Nanobody variants against a bacterial aldehyde dehydrogenase domain-containing protein

The target is a bacterial aldehyde dehydrogenase domain-containing protein, or possibly one domain of it: MKYIFNPMTESITVDIDKLGDNPQQFTLEAGAIEEFKDGIADIIRDAIADKMLWANYPSDKNRDKRMKELHKLIEVTPDES

The starting nanobody, numbered sequentially rather than by an antibody scheme, is: EVQLVESGGGLVQAGGSLRLSCAASGSTFDSLLRRWYRQAPGKQRELVASIMVVMPPTYVDSVKGRFTISRDNAENTLYLQMNSLKPEDTAVYYCWDFDSSSRRLSYWGQGTQVTVSS

Computed backbone of the complex, before any changes:
């Protein structure tokens, strides 16, 4: 399980195609933090970061570096002791 | 623990300028996302500007071209330069900081009043 933060000022809807009858659709509102299973969380995290990078840096030669920094913001790790 | 203190508000004539500051104390040096919000009388608090890691700043449409958000990491200070002020910019302005690595995920300042007279 991972927590995902949407830092954008708009919501994002992610369609996750699954083996089976119905694809699942996840919406994460602007500024919201929600918990997802690791695989789903990774997909949503990457979708948020991709949308942000495409909106601002469509031909980014530093994409991997920016992606790594954005993951730090988007993937929240609550302090657990 | 993080404490945010806004300053620089006041009374100004329409067309004038103000520069708001937000001094952060505690462990906000590595903050990845910082914002300014405002709340006018009888209205909901609204986002004004955001500055975040590796991204250009963003603004609400009503302030684009007039307001500039910036930060000074050495001083742990967030700024909002407000030019060409209008009466509709009258509000209490709040600094906001997000810290994804702590138990407290967000911190608010106490606010500073900005009043723009016609």

All structures and binding outcomes described here are computed predictions, not measurements.

If L32V with P56G is tested, it should come out behind the starting design, our first incumbent. The binder's L32, in CDR1, rests against target K72 and L73, and its P56, in CDR2, against target N56 and Y57. Valine shortens the first side chain, while glycine removes the second and frees the backbone. Either could cost packing, but the variant cannot be placed reliably on the target.

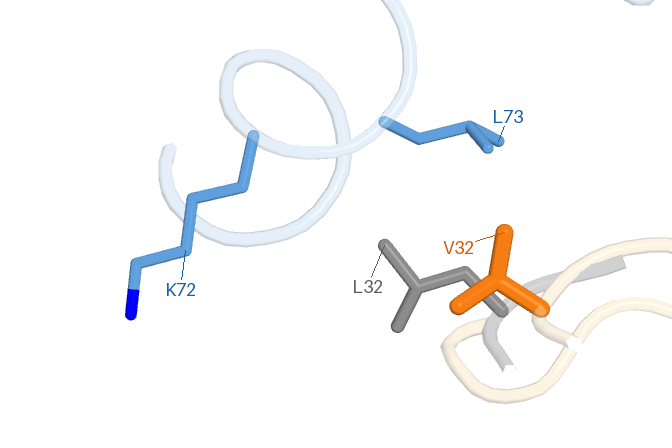
L32V beside target K72 and L73, with the old side chain gray, the new one orange and the target's residues blue. Only one of the repeated predictions is pictured each time, with dashes for its possible hydrogen bonds; only those that persist from model to model count as bonds in the text.

The affinity of the P56L and S100D variant is estimated to be lower than the incumbent's. Leucine replaces the proline ring lying against target N56 and Y57, and aspartate brings a charge to CDR3 where serine meets target V76. A carboxylate may be unwelcome beside that hydrophobic side chain, though there is no dependable model of the complex to check.

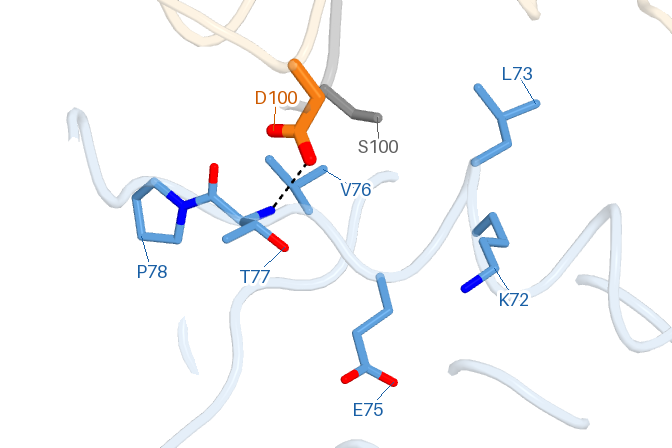
S100D with the target's K72, L73 and E75 through P78.

Introducing F98I and R103F is predicted to lower binding. In CDR3, F98 sits on a hydrophobic patch made of target F5, I33 and L73, while R103 lies against target D79. The binding arrangement becomes uncertain, so I can only infer a cost from losing the broad aromatic face, the positive charge beside an acid, or both.

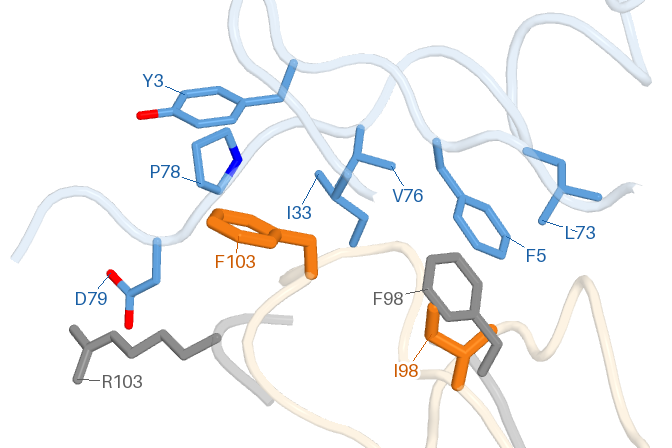
F98I and R103F among target residues including F5, I33, L73 and D79.

Put to the test, V53M with V54I should trail the incumbent. The binder's V53 touches target E69, and V54 fits against target R66, E69 and L70 while its backbone hydrogen bonds to Y57 and R66. Both replacements are larger and may crowd this part of CDR2, but no trustworthy structure emerges to show it.

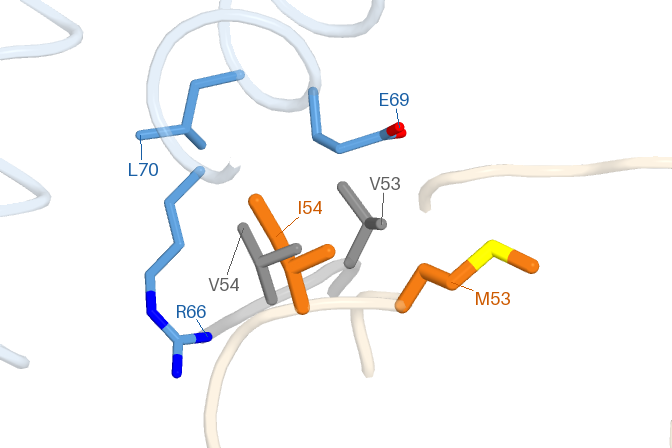
V53M and V54I near target R66, E69 and L70.

For S100P with S101Q, the estimated affinity is higher than the incumbent's. Where S100 touches only target V76, proline reaches L73 as well, and the binder's L105 picks up target P78. Position 101 makes no lasting contact before or after. Proline plausibly adds nonpolar surface and steadies CDR3, although its effect cannot be separated from the glutamine's. Both mutations are carried forward.

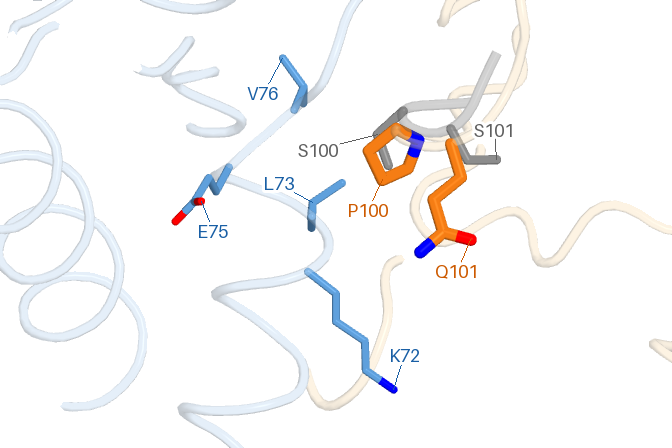
S100P and S101Q alongside target K72, L73, E75 and V76.

Introducing F98M alone is expected to weaken binding. In the new incumbent the phenylalanine spans target F5, I33, L73 and V76, whereas methionine keeps only F5. Target P78 also trades its contact with binder L105 for one with R103. Hydrophobicity alone seems insufficient here: a flexible chain does not cover the patch as the flat ring does.

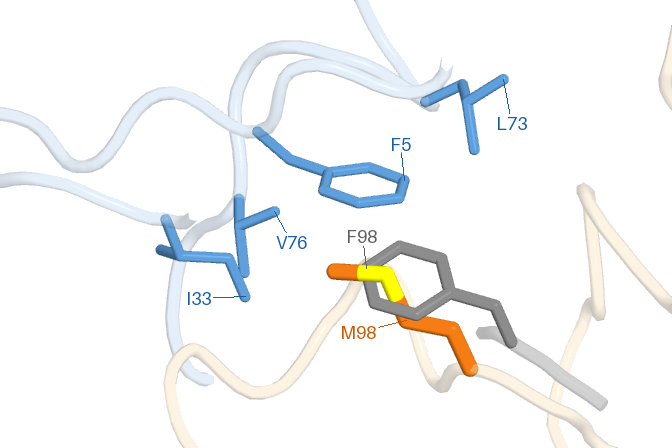
F98M facing target F5, I33, L73 and V76.

If S31F and F98M are tested together, they should fall behind the incumbent. Methionine again retains only target F5, and binder L105 again lets go of target P78. Position 31, in CDR1, has no steady partner as either residue. Since F98M produces the same losses by itself, it is the likely cause.

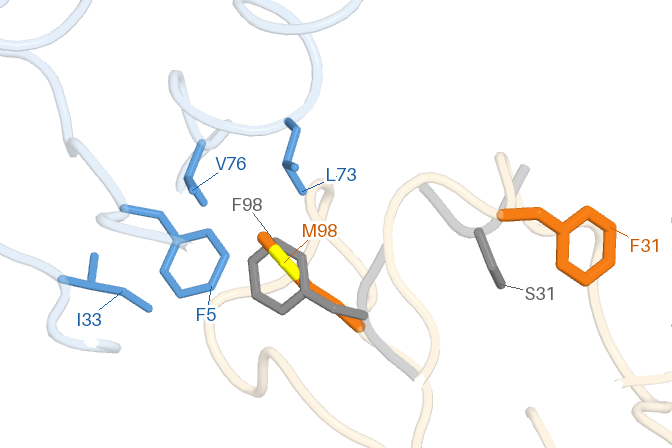
S31F and F98M, with target F5, I33, L73 and V76.

The P57I variant's affinity is estimated to exceed the incumbent's. Neither proline nor isoleucine at this CDR2 position holds a contact with the target, but the binder's M52 now reaches target P7. The benefit therefore looks indirect, perhaps because lifting proline's backbone restraint lets neighbouring residues settle differently. P57I joins the incumbent.

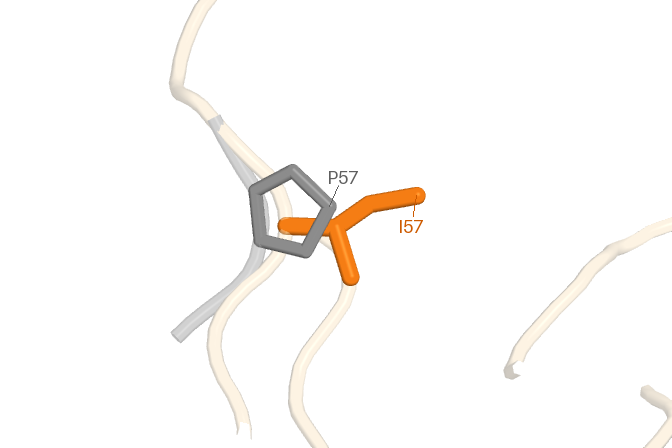
P57I, with no target residue near enough to be drawn.

Introducing R34M and V54A is predicted to reduce binding. Binder position 34 has no stable target contact in either form. Alanine at 54 still touches target R66 and L70, but loses E69 and the backbone hydrogen bonds to Y57 and R66. Binder M55 also leaves target Y57, and the incumbent's main-chain bonds from Q101 and S102 to target D79 disappear. Valine may be needed to seat CDR2, though R34M could contribute.

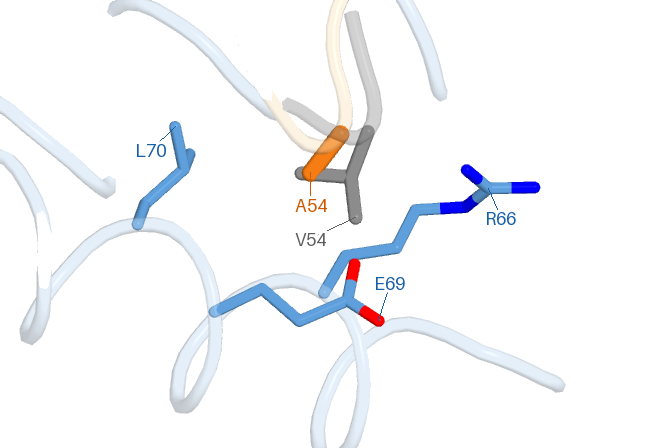
V54A against target R66, E69 and L70.

In a test, F29S with S31F should come out ahead of the incumbent. Neither CDR1 position engages the target steadily, before or after. Binder M55 loses its contact with target Y57, and binder Q101 its main-chain bond to target D79, so the contacts do not explain the gain. Both mutations are kept, with the credit unassigned.

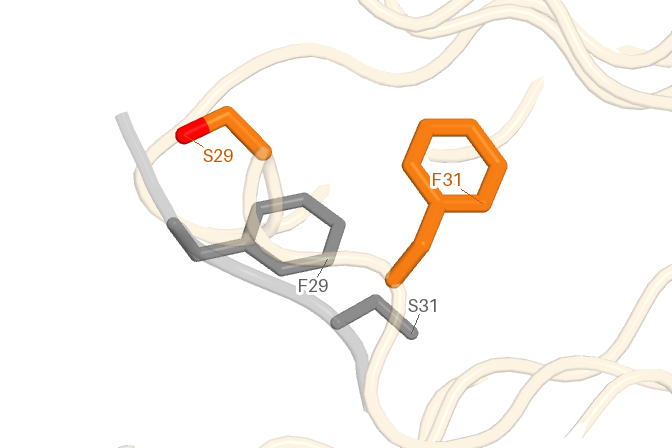
F29S and S31F, with the old binder superimposed on the new pose and no target residue close enough to draw.

The affinity of P56I is estimated to be far lower than the incumbent's. Proline lies against target N56 and Y57; isoleucine keeps N56 but exchanges Y57 for target M52. Around it, binder M55 loses target M52, binder M52 loses target P7, and V54 loses its backbone bond to target R66. A new contact from binder V53 to target L70 and a restored bond from Q101 to target D79 do not compensate. Proline probably shapes this loop, which also fits the earlier glycine and leucine variants.

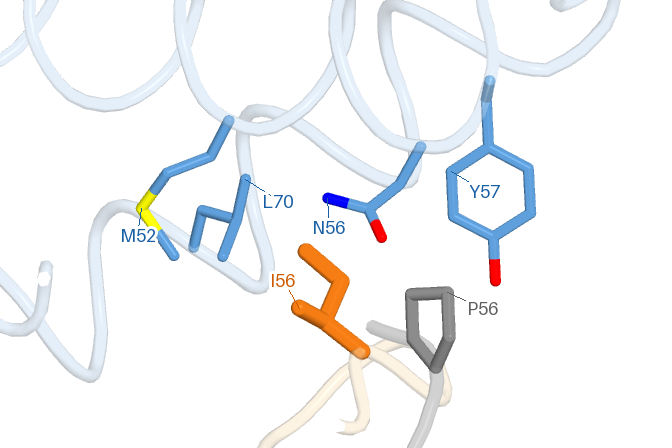
P56I amid target M52, N56, Y57 and L70.

Introducing L33M and F98W is expected to lower binding sharply. Locally both look productive: methionine adds target P7 to leucine's F5 and L73, and tryptophan keeps phenylalanine's partners while hydrogen bonding to the backbone of target L73. However, binder M52 comes away from target P7 and M52, and P100 loses the main-chain bond it now makes to target T77. The larger ring or the longer chain may be accommodated at its neighbours' expense.

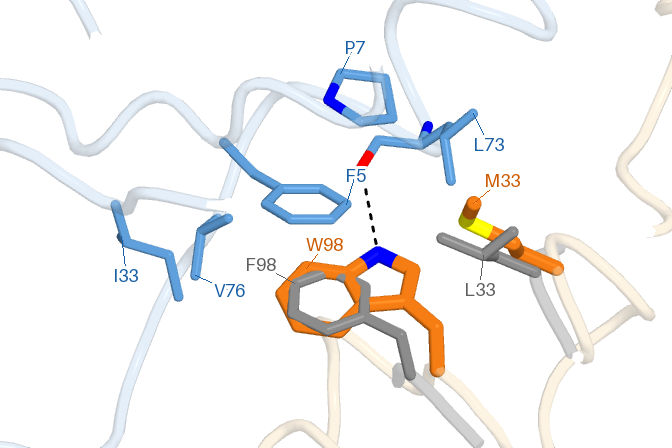
L33M and F98W with target F5, P7, I33, L73 and V76.

If R35Q with F98N is tested, it should land far behind the incumbent. Glutamine preserves R35's hydrogen bond to the backbone of target P7, but asparagine only grazes L73 in the target's hydrophobic patch. The binder shifts, its L47, S50 and M52 finding target T9, P7 and M8 respectively, while its M52, V53 and P100 lose target M52, E69 and V76. I suspect the small polar residue at 98, although the mutations are not separated.

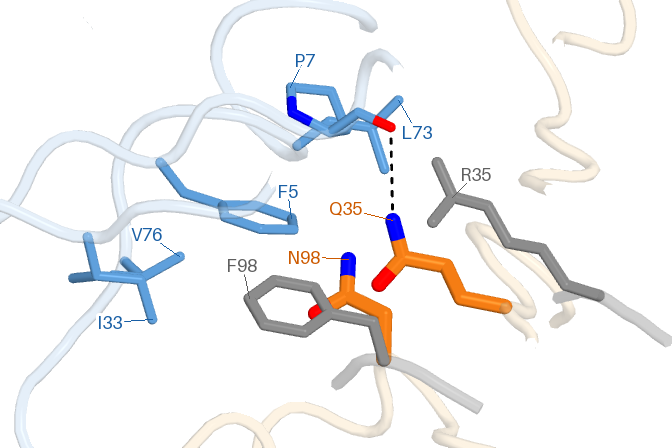
R35Q and F98N near target F5, P7, I33, L73 and V76.

The F98Y and P100A variant has a much lower estimated affinity than the incumbent. Tyrosine adds a hydroxyl to the ring covering the target's hydrophobic patch, and alanine replaces a proline that touches target V76 and bonds through its main chain to T77. Burying a polar group or loosening CDR3 could each hurt, but the modelled complex is too uncertain to say which does.

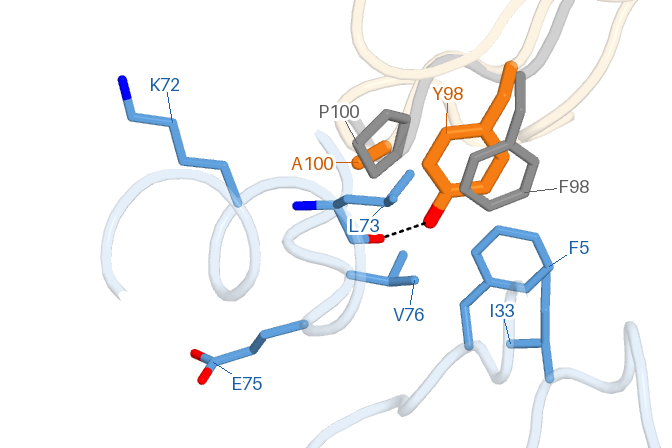
F98Y and P100A beside target residues including F5, I33, L73 and V76.

Introducing P100T and L105F is predicted to weaken binding greatly. Threonine keeps the main-chain bond to target T77 but moves from V76 to L73. Phenylalanine retains leucine's contacts with target V76 and P78 and adds I33, while binder S102 loses its main-chain bond to target D79. Either the missing proline or the added bulk may disturb how CDR3 lies along the target.

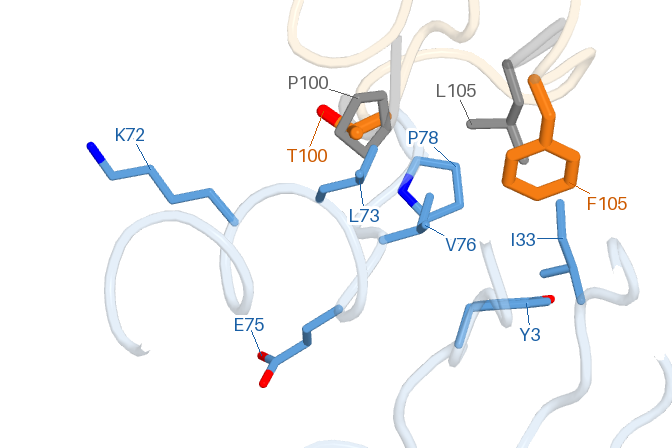
P100T and L105F with target residues including I33, L73, V76 and P78.

When tested, S102T with R103H should fall far short of the incumbent. Arginine only brushes target D79, whereas histidine rests against it and hydrogen bonds to its backbone. Yet threonine gives up serine's main-chain bond to D79, and binder P100 loses its own to target T77. The backbone pairing appears to be worth more than the new contact.

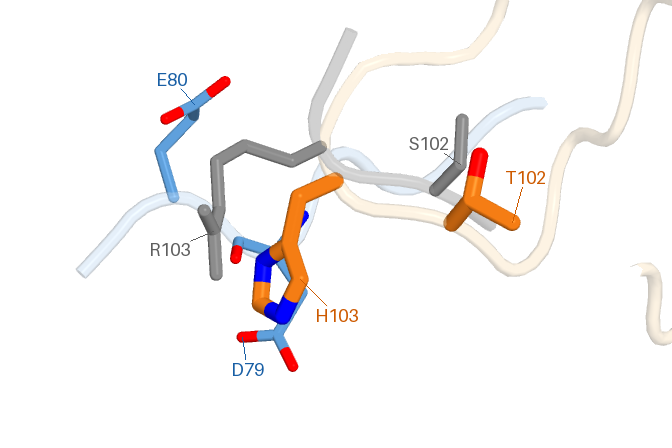
S102T and R103H next to target D79 and E80.

The affinity of F98Y with Q101H is estimated to be far below the incumbent's. Tyrosine keeps target F5 and L73 and hydrogen bonds to the L73 backbone, but leaves I33 and V76. Glutamine's glancing contacts with target T77, P78 and D79 shrink to T77 alone with histidine. Binder V53 gains target L73, but binder M52 loses target M52 and S102 loses its bond to target D79. Satisfying the hydroxyl may pull the ring off its patch, though tyrosine is not tested alone.

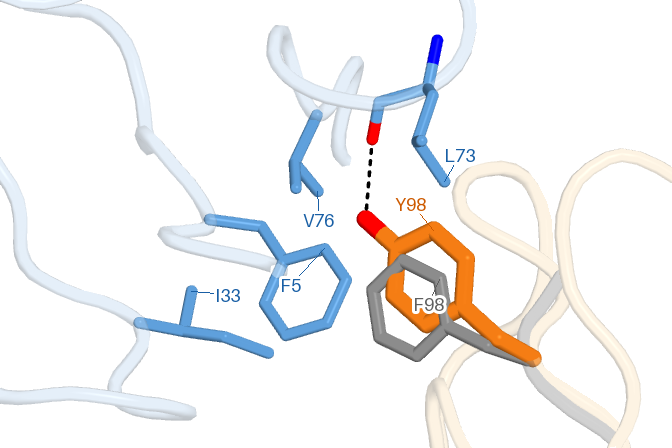
F98Y against target F5, I33, L73 and V76.

Introducing M52I is predicted to leave binding about where it is. The binder's methionine reaches target P7, M52 and L73, while the shorter, branched isoleucine touches only target M52. That hydrophobic contact may be the one that matters most at this position. With no clear gain, the incumbent keeps its methionine.

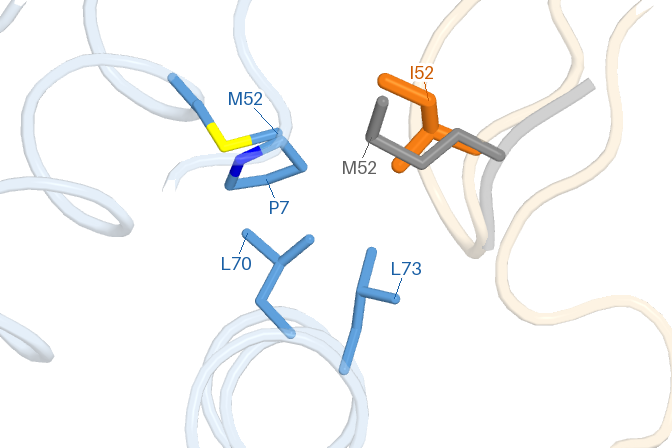
Binder M52I with target P7, M52, L70 and L73.

The best design overall carries F29S, S31F, P57I, S100P and S101Q. It is predicted to bind far better than the starting nanobody, and its interface is modelled with confidence.

Its sequence is: EVQLVESGGGLVQAGGSLRLSCAASGSTSDFLLRRWYRQAPGKQRELVASIMVVMPITYVDSVKGRFTISRDNAENTLYLQMNSLKPEDTAVYYCWDFDPQSRRLSYWGQGTQVTVSS

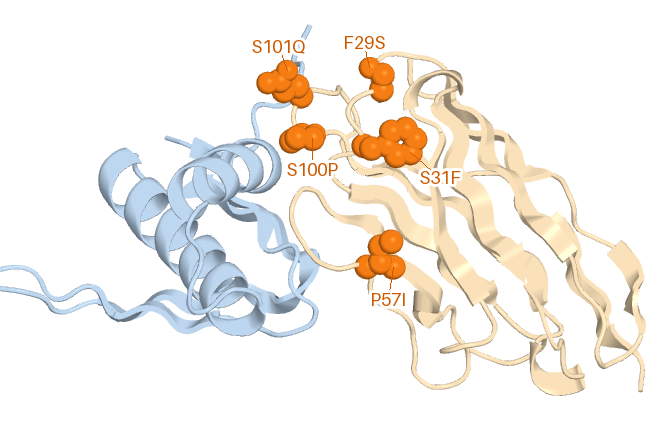
The whole final complex, with the target pale blue, the binder pale orange and the side chains that differ from the start as orange spheres.

Against this target, the predictions favor phenylalanine at binder position 98, covering target F5, I33, L73 and V76. Every variant that replaces it does worse, although only methionine is tested alone. They also favor a CDR3 that pairs its backbone with the target's, P100 with target T77 and S102 with target D79, while L105 covers target V76 and P78. In CDR1, the preferred design keeps L32 against target K72, L33 against target F5 and L73, and a hydrogen bond from R35 to the backbone of target P7.

In CDR2, the predictions favor valine at 54 against target R66, E69 and L70, flanked by the nonpolar V53 and M55, and proline at 56 against target N56 and Y57. Binder position 52 accepts methionine or isoleucine. Away from direct contact, isoleucine at 57 and the pairing of S29 with F31 are also favored. The changes to avoid are polar, flexible or bulkier replacements for F98, resizing V54, and removing the proline at 56 or 100, bearing in mind that much of this evidence comes from paired mutations. A new local contact is seldom predicted to pay when it costs the seating of CDR2 or the backbone pairing of CDR3.